Changing a minibinder against a Streptomyces IclR family protein

The target was an IclR family transcriptional regulator domain-containing protein from an unclassified Streptomyces.

Target sequence: MGSRMFRLGLGWQPLPGTLALARGPVRELSRATGATVGIFVLREGRTLTAGTVPGELDAVTPMRAGMTFPWTTAAGKILVAGAPDSLPLDPPSRAWAREAARIRETGFALDRQEVMDGVCCVAVPLRGRGGAVVAALGALVDPDRPLPSLAASVVRTGKVISAAMQRRPGS

Starting binder sequence: GREERERELRERVLAQFEENFRNALNNGVDDATKREVEAAYEEGRRAIEQAPGPLPKPTQNAGARTMARIVRDAKRRAQ

This is the structural model for those sequences.
């Protein structure tokens, strides 16, 4: 446990500031890829949508702030891998344990129609000062999209947002 | 068992597809576009209901993509 800022960061995360810093990068990622792009947090064991920019699938699968999903979305997997104590329920399956280890190693998570048919998602952590995962950035596309190139774009955008979050003015 | 899980999966896929349909219709599009969306929905629903065995997965929500494309194209024509 480091500085006073680190201890304050372990409690409540300042979500409105994160959304403001993310707005431009999220819009550009959506424009460049066609994906619905969103910021997600973990609340009460579920993936909570904090904000989105609609992509090509939005007409049939709208994603809006306030919507919740099982933690097994790509964004949820990022959040849970970054904070394993956040799930109070069953022991993790062997498949989840392997996937969580891979997520920690590679820095992104995938969801190939695991939660919704017709939707694949790539998600990455958004990290505040001290490296803590404070939110997840996720991009949602149809199953025919080449996920490796999408993942590369999402990873780059997540780094831009995280760097901005870590540079926030001192007061 | 397996047959019960396959029936539950089919029911879940159909429910999701119906939700996709309702969302597509809620995009403020004209009646001609709504009829195109309805036709795509009925074709996709029949395909899901009548597919033998376990549902194929790799591109299985082609109907939802078709409905999204129909709506997107209609919105572009209206600009």
């Amino acid at each position: 446990m480091g500085s006073r800022m680190f201890r304050l960061g372990l409690g409540w995360q300042p979500l409105p500031g994160t959304l403001a810093l993310a707005r431009g990068p999220v819009r550009e990622l959506s424009r460049a890829t066609g994906a619905t792009v969103g910021i997600f947090v973990l609340r009460e064991g579920r993936t909570l949508t904090a904000g989105t920019v609609p992509g090509e699938l939005d007409a049939v699968t709208p994603m809006r702030a306030g919507m919740t999903f099982p933690w097994t979305t790509a964004a949820g997997k990022i959040l849970v891998a970054g904070a394993p104590d956040s799930l109070p329920l069953d022991p993790p399956s062997r498949a989840w344990a392997r996937e969580a280890a891979r997520i920690r190693e590679t820095g992104f998570a995938l969801d190939r129609q695991e939660v919704m048919d017709g939707v694949c998602c790539v998600a990455v952590p958004l990290r505040g000062r001290g490296g803590a995962v404070v939110a997840a950035l996720g991009a949602l596309v149809d199953p025919d999209r080449p996920l490796p190139s999408l993942a590369a774009s999402v990873v780059r955008t997540g780094k831009v947002i995280s760097a901005a979050m870590q540079r926030r003015p001192g007061s | 068992g397996r047959e019960e899980r396959e029936r539950e999966l089919r029911e879940r896929v159909l429910a999701q597809f119906e939700e996709n349909f309702r969302n597509a219709l809620n995009n403020g599009v004209d009646d001609a576009t709504k009829r195109e969306v309805e036709a795509a929905y009925e074709e996709g629903r029949r395909a899901i209901e009548q597919a033998p065995g376990p549902l194929p997965k790799p591109t299985q929500n082609a109907g939802a993509r078709t409905m999204a494309r129909i709506v997107r194209d209609a919105k572009r024509r209206a600009q």

All structures and binding changes described here were computed predictions, not measurements.

The first mutant combined Met67→Leu and Ala68→Leu, which were predicted to lower binding. In the binder's third helix, Ala68 had rested against the target's Val60, while Met67 only grazed it. The mutant could not be placed confidently on the target. Leucine may have been too bulky at position 68, but the two changes could not be judged separately, and the starting design remained the current lead.

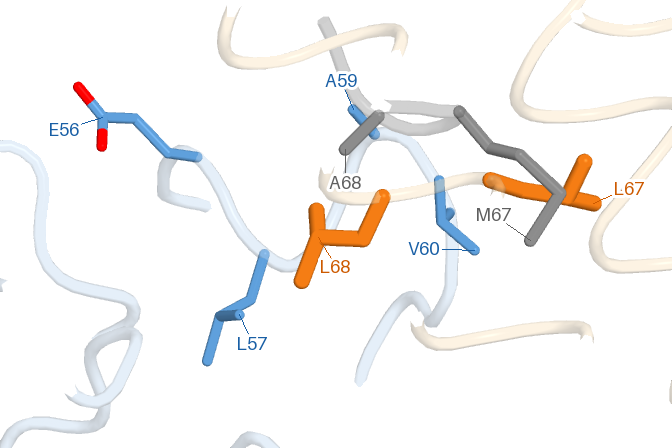
Ala68→Leu and Met67→Leu near the target's Glu56, Leu57, Ala59 and Val60, with old side chains gray, new ones orange and target residues blue. The close-ups each come from a single predicted structure, whose polar contacts are dashed; some don't hold up in repeat predictions, and the text doesn't count them.

The way I see it, Pro58→Arg with Ala64→Gly was a large predicted loss for binding. In the third helix, Pro58 had made no lasting target contact and Ala64 only brushed the target's Val60, so the contacts explained little. Replacing proline and introducing glycine both free the backbone, which may have unsettled this helix. No reliable pose emerged.

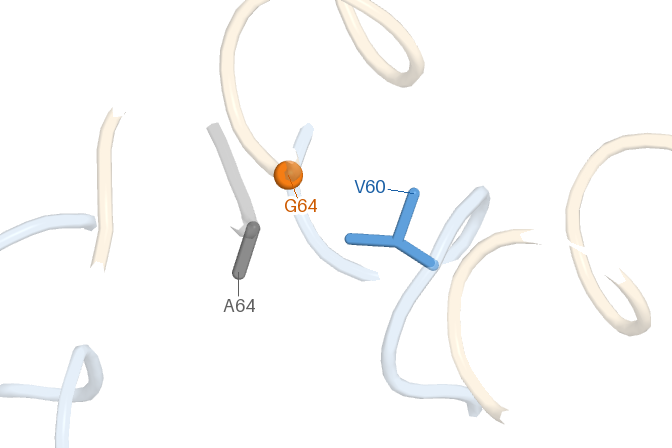
Ala64→Gly beside the target's Val60.

Introduced into the binder, Asn23→Met and Arg72→Lys gave a predicted affinity that was badly compromised. Asn23, in the first helix, had hydrogen-bonded to the backbone of the target's Val60 and packed against Val60 and Pro62. Arg72, in the third, had hardly reached the target's Glu56. Methionine cannot donate that hydrogen bond, one possible reason the pose became uncertain.

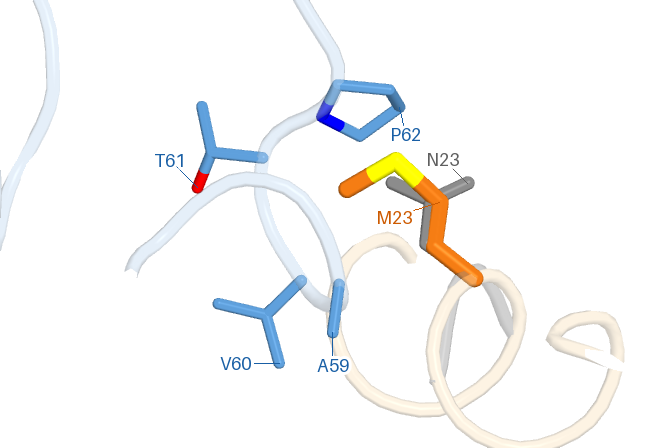
Asn23→Met laid onto the earlier design's pose, with the target's Ala59, Val60, Thr61 and Pro62.

Modeling suggested that, upon Asn20→Tyr and Gln60→Asp, the binder lost much of its affinity for the target. Asn20, in the first helix, had leaned on the target's Val60, and Gln60, in the third, had skimmed the target's Asp117. There was no dependable pose to inspect, but tyrosine may have crowded the valine, or the two aspartates may have repelled each other.

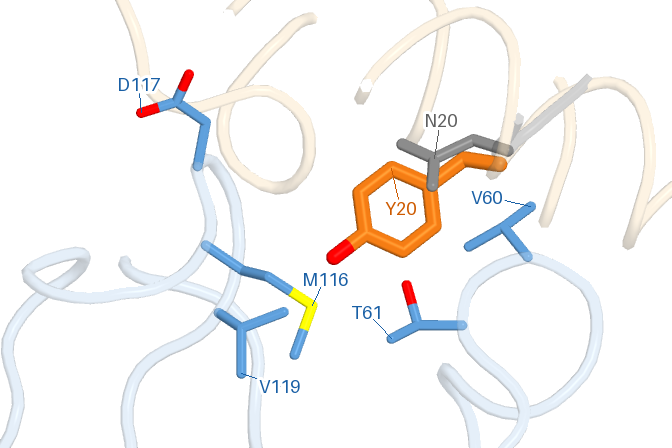
Asn20→Tyr laid onto the earlier design's pose, with the target's Val60, Thr61, Met116, Asp117 and Val119.

Asn23→Arg with Ala64→Leu greatly weakened predicted binding and left the pose unresolved. Both changes enlarged side chains near the target's Val60, and one replaced the asparagine bonded to its backbone. Either could have disturbed the fit.

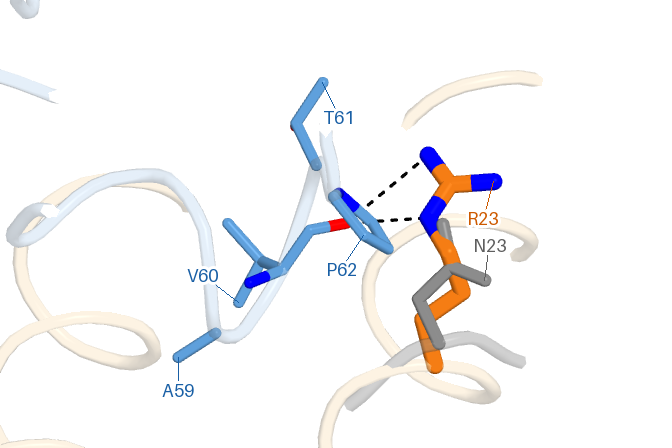
Asn23→Arg near the target's Ala59, Val60, Thr61 and Pro62.

The binder was next altered by Val13→Arg and Asn23→Met. Its predicted grip was thereby loosened sharply, with no trustworthy pose. Val13, in the first helix, had only fleeting contact with the target's Asp117. Methionine at position 23 had now appeared in two poor mutants, which made it a suspect, though it was never tested alone.

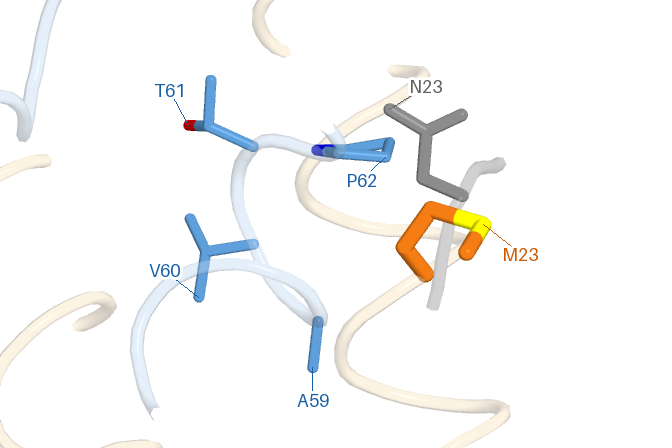
Asn23→Met near the target's Ala59, Val60, Thr61 and Pro62.

Here Asn23→Leu and Asn61→Ile were predicted to lower binding steeply. The first removed the group that bonded to the target's Val60 backbone. The second put a branched, nonpolar side chain where the third helix met the target's Gly118. Without a settled pose, the blame could not be divided.

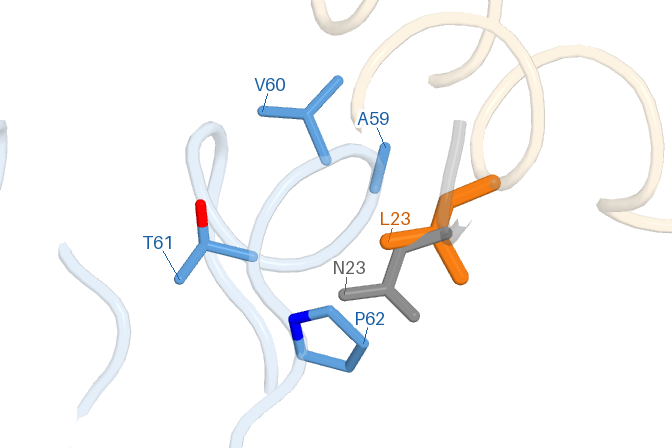
Asn23→Leu near the target's Ala59, Val60, Thr61 and Pro62.

As I read it, Gln60→Arg was a large predicted gain for binding. Where glutamine had only skimmed the target's Asp117, the longer, positively charged arginine formed a salt bridge. Elsewhere, the binder's Asn20 gained a hydrogen bond to the target's Val60 backbone, and Arg72 settled against the target's Glu56. Pairing opposite charges probably steadied the whole interface. This mutant became the current lead.

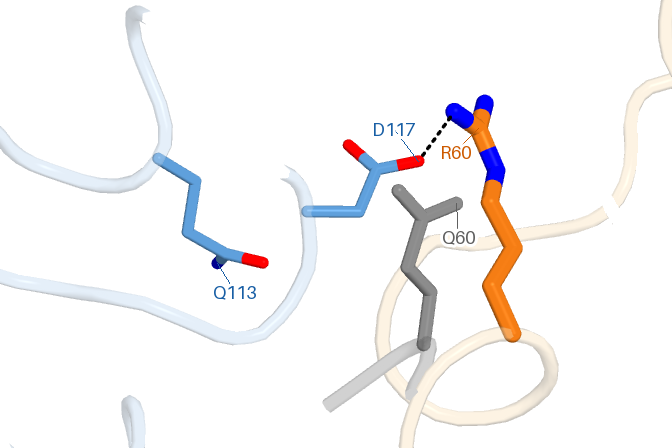
Gln60→Arg with the target's Gln113 and Asp117.

Introduced into that lead, Asn23→Tyr and Ala68→Glu gave a predicted affinity that was roughly conserved. The binder, however, sat in a different pose. Tyr23 left the target's Val60 and Pro62 to pack against the target's Met67, Phe69 and Met116 and hydrogen-bond to its Thr68 backbone. The binder's Glu68 still touched Val60. A similar outcome thus did not show that these residues suited the original arrangement, and neither was kept.

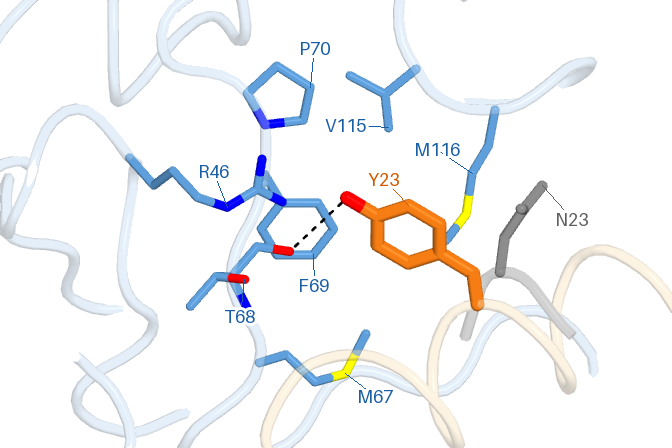
Asn23→Tyr, with the old binder laid onto the new pose, among the target's Arg46, Met67, Thr68, Phe69, Pro70, Val115 and Met116.

Modeling suggested that, upon Asn23→Gln and Arg76→Phe, the binder lost a great deal of affinity. Glutamine kept the amide that had bonded to the target's Val60 backbone, but its extra carbon may have misplaced it. Phenylalanine removed a third-helix positive charge that had lain just within reach of the target's Glu56. No credible pose remained to distinguish these explanations.

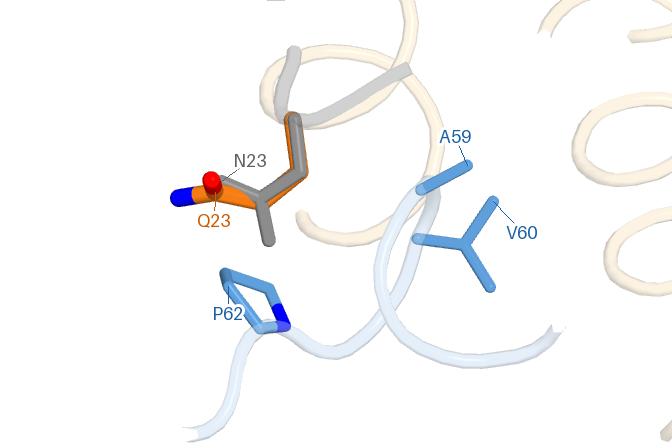
Asn23→Gln near the target's Ala59, Val60 and Pro62.

Asn23→Leu by itself severely weakened predicted binding, and the pose was again uncertain. Leucine is close to asparagine in size but its side chain cannot hydrogen-bond. I inferred that this particular lead relied on the bond to the target's Val60 backbone.

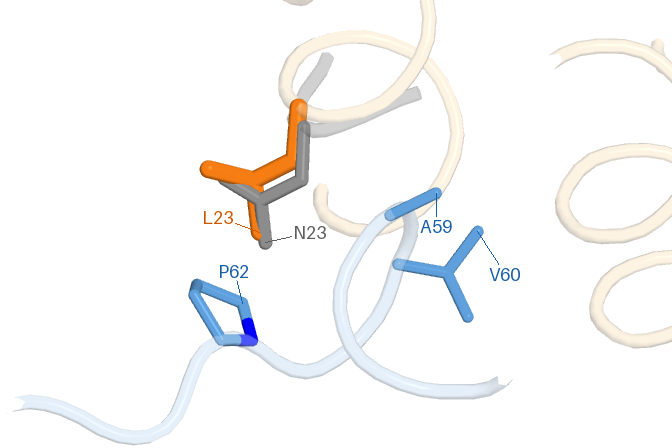
Asn23→Leu beside the target's Ala59, Val60 and Pro62.

The binder was then altered by Val71→Asn. Its modeled grip was thereby loosened greatly, leaving no clear pose. Val71, in the third helix, had packed against the target's Ala59. A methyl group offers an amide no hydrogen-bonding partner, so this spot probably needed a nonpolar side chain.

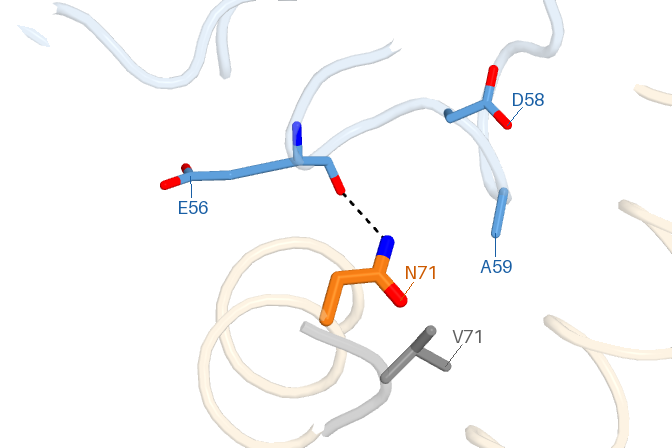
Val71→Asn near the target's Glu56, Asp58 and Ala59.

Here Leu55→Asp and Arg72→Trp were predicted to raise binding. Position 55, in a binder loop, had no persistent target contact before or after. Arg72 had packed against and salt-bridged the target's Glu56, whereas tryptophan covered both Gly55 and Glu56 of the target. The binder's Lys57 and Arg60 lost their salt bridges to the target's Asp117, though Lys57 now packed against it. A flat ring suits the exposed backbone of a glycine, but its contribution was not isolated. Both changes entered the current lead.

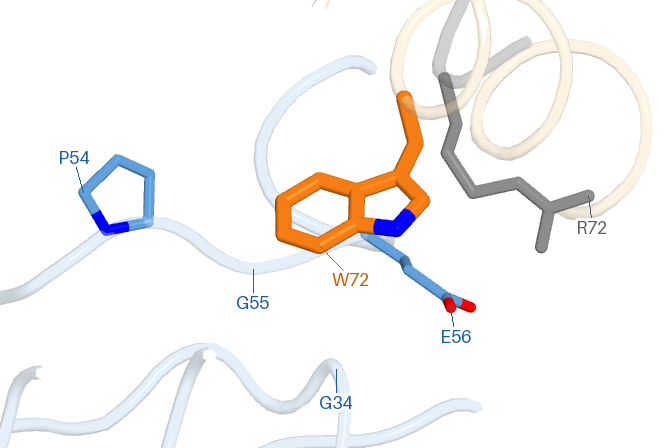
Arg72→Trp with the target's Gly34, Pro54, Gly55 and Glu56.

To my eye, Asn23→Leu on this new lead was a non-event for predicted binding. Leucine gave up the hydrogen bond but still packed against the target's Val60 and Pro62. The same change had been very costly before Asp55 and Trp72 arrived, so perhaps the binder now had enough support to spare that bond. The current lead stayed as it was.

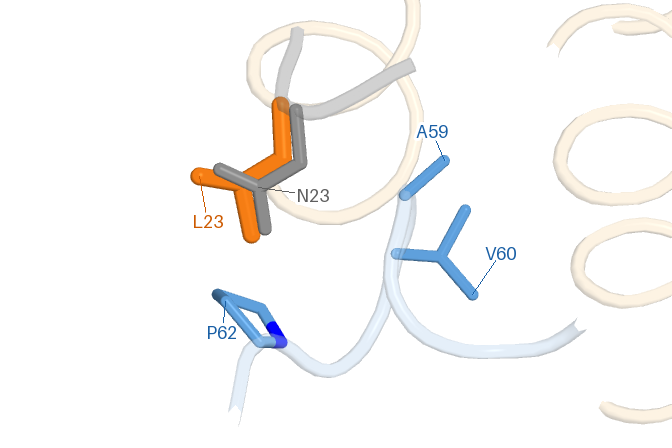
Asn23→Leu alongside the target's Ala59, Val60 and Pro62.

Introduced into the third helix, Arg65→Phe gave a predicted affinity that was heavily compromised. Arginine had salt-bridged the target's Asp142 and Asp144. Phenylalanine instead packed against the target's Leu57, Val119, Val141 and Asp142. The binder's Arg69 picked up a bridge to Asp142, and its Asn20 and Trp72 gained contacts with the target's Thr61 and Gly34, respectively. Meanwhile, the binder's Asn27 lost touch with the target's Ala59, and Asn61 lost a hydrogen bond to the target's Gln113. The new contacts apparently could not replace a positive charge serving two aspartates.

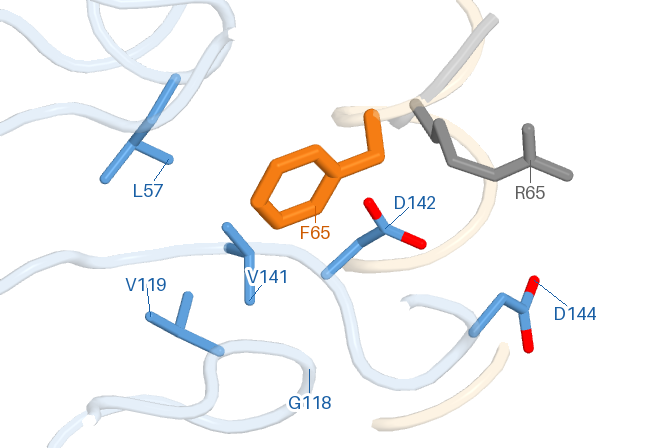
Arg65→Phe among the target's Leu57, Gly118, Val119, Val141, Asp142 and Asp144.

Modeling suggested that, upon Asn20→Gln and Asn23→Leu, the binder gained affinity for the target. Both positions lost their hydrogen bonds to the target's Val60 backbone. Gln20 still packed against Val60, Leu23 against the target's Pro62, and the binder's Arg60 regained its salt bridge with the target's Asp117. Since Leu23 alone had been neutral, Gln20 seemed to matter, by itself or with the leucine, perhaps by letting the binder shift slightly. This mutant became the current lead.

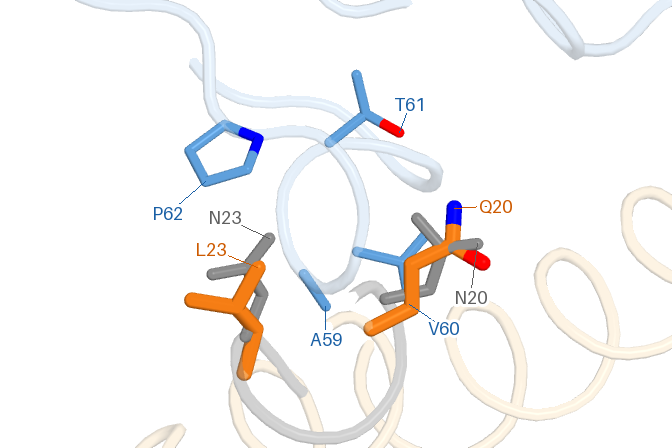
Asn23→Leu and Asn20→Gln with the target's Ala59, Val60, Thr61 and Pro62.

Ala24→Leu with Arg69→Met drastically weakened predicted binding. The backbone of Ala24, in the first helix, had hydrogen-bonded to that of the target's Ala59, and Arg69, in the third, had salt-bridged the target's Glu56. Leucine may have obstructed the close backbone approach, while methionine removed the charge. No convincing pose resulted, and neither change was kept.

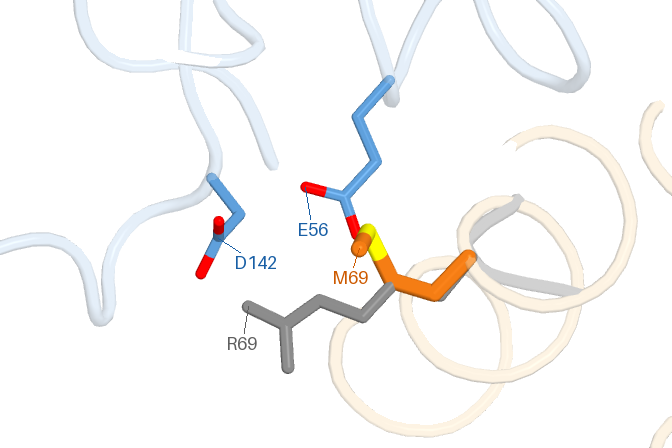
Arg69→Met laid onto the earlier design's pose, with the target's Glu56 and Asp142.

The best design overall therefore carried Asn20→Gln, Asn23→Leu, Leu55→Asp, Gln60→Arg and Arg72→Trp. Its interface was modeled with confidence, and it was predicted to bind far better than the starting design.

Final binder sequence: GREERERELRERVLAQFEEQFRLALNNGVDDATKREVEAAYEEGRRAIEQAPGPDPKPTRNAGARTMARIVWDAKRRAQ

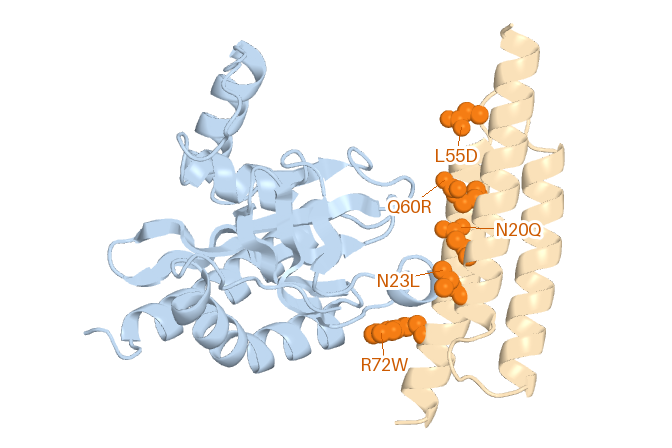
The whole final complex, with the target pale blue, the binder pale orange and side chains that differ from the start as orange spheres.

For this target, the predictions favored close packing around its Ala59, Val60 and Pro62. The binder supplied Gln20, Met67 and Ala68 against Val60, Leu23 against Pro62, and Asn27 and a nonpolar Val71 against Ala59, with a small Ala24 making the backbone hydrogen bond. Trp72 covered the target's Gly55 and Glu56, although it was only tested together with Asp55.

The predictions also favored positive charges facing the target's acidic residues: Arg60 for Asp117, Arg65 for Asp142 and Asp144, and Arg69 for Glu56. Single changes supported the first two most directly. Nearby, the binder's Lys57 rested on the target's Asp117, and Asn61 met the target's Gln113 and Gly118.

The clearest things to avoid were trading the charge at binder position 65 for an aromatic ring, putting a polar amide at 71, and removing the hydrogen bond at 23 before the rest of the interface could support its loss. Tyrosine at 20, leucine at 24, 64 or 68, and aspartate at 60 also appeared unfavorable, but only in paired changes.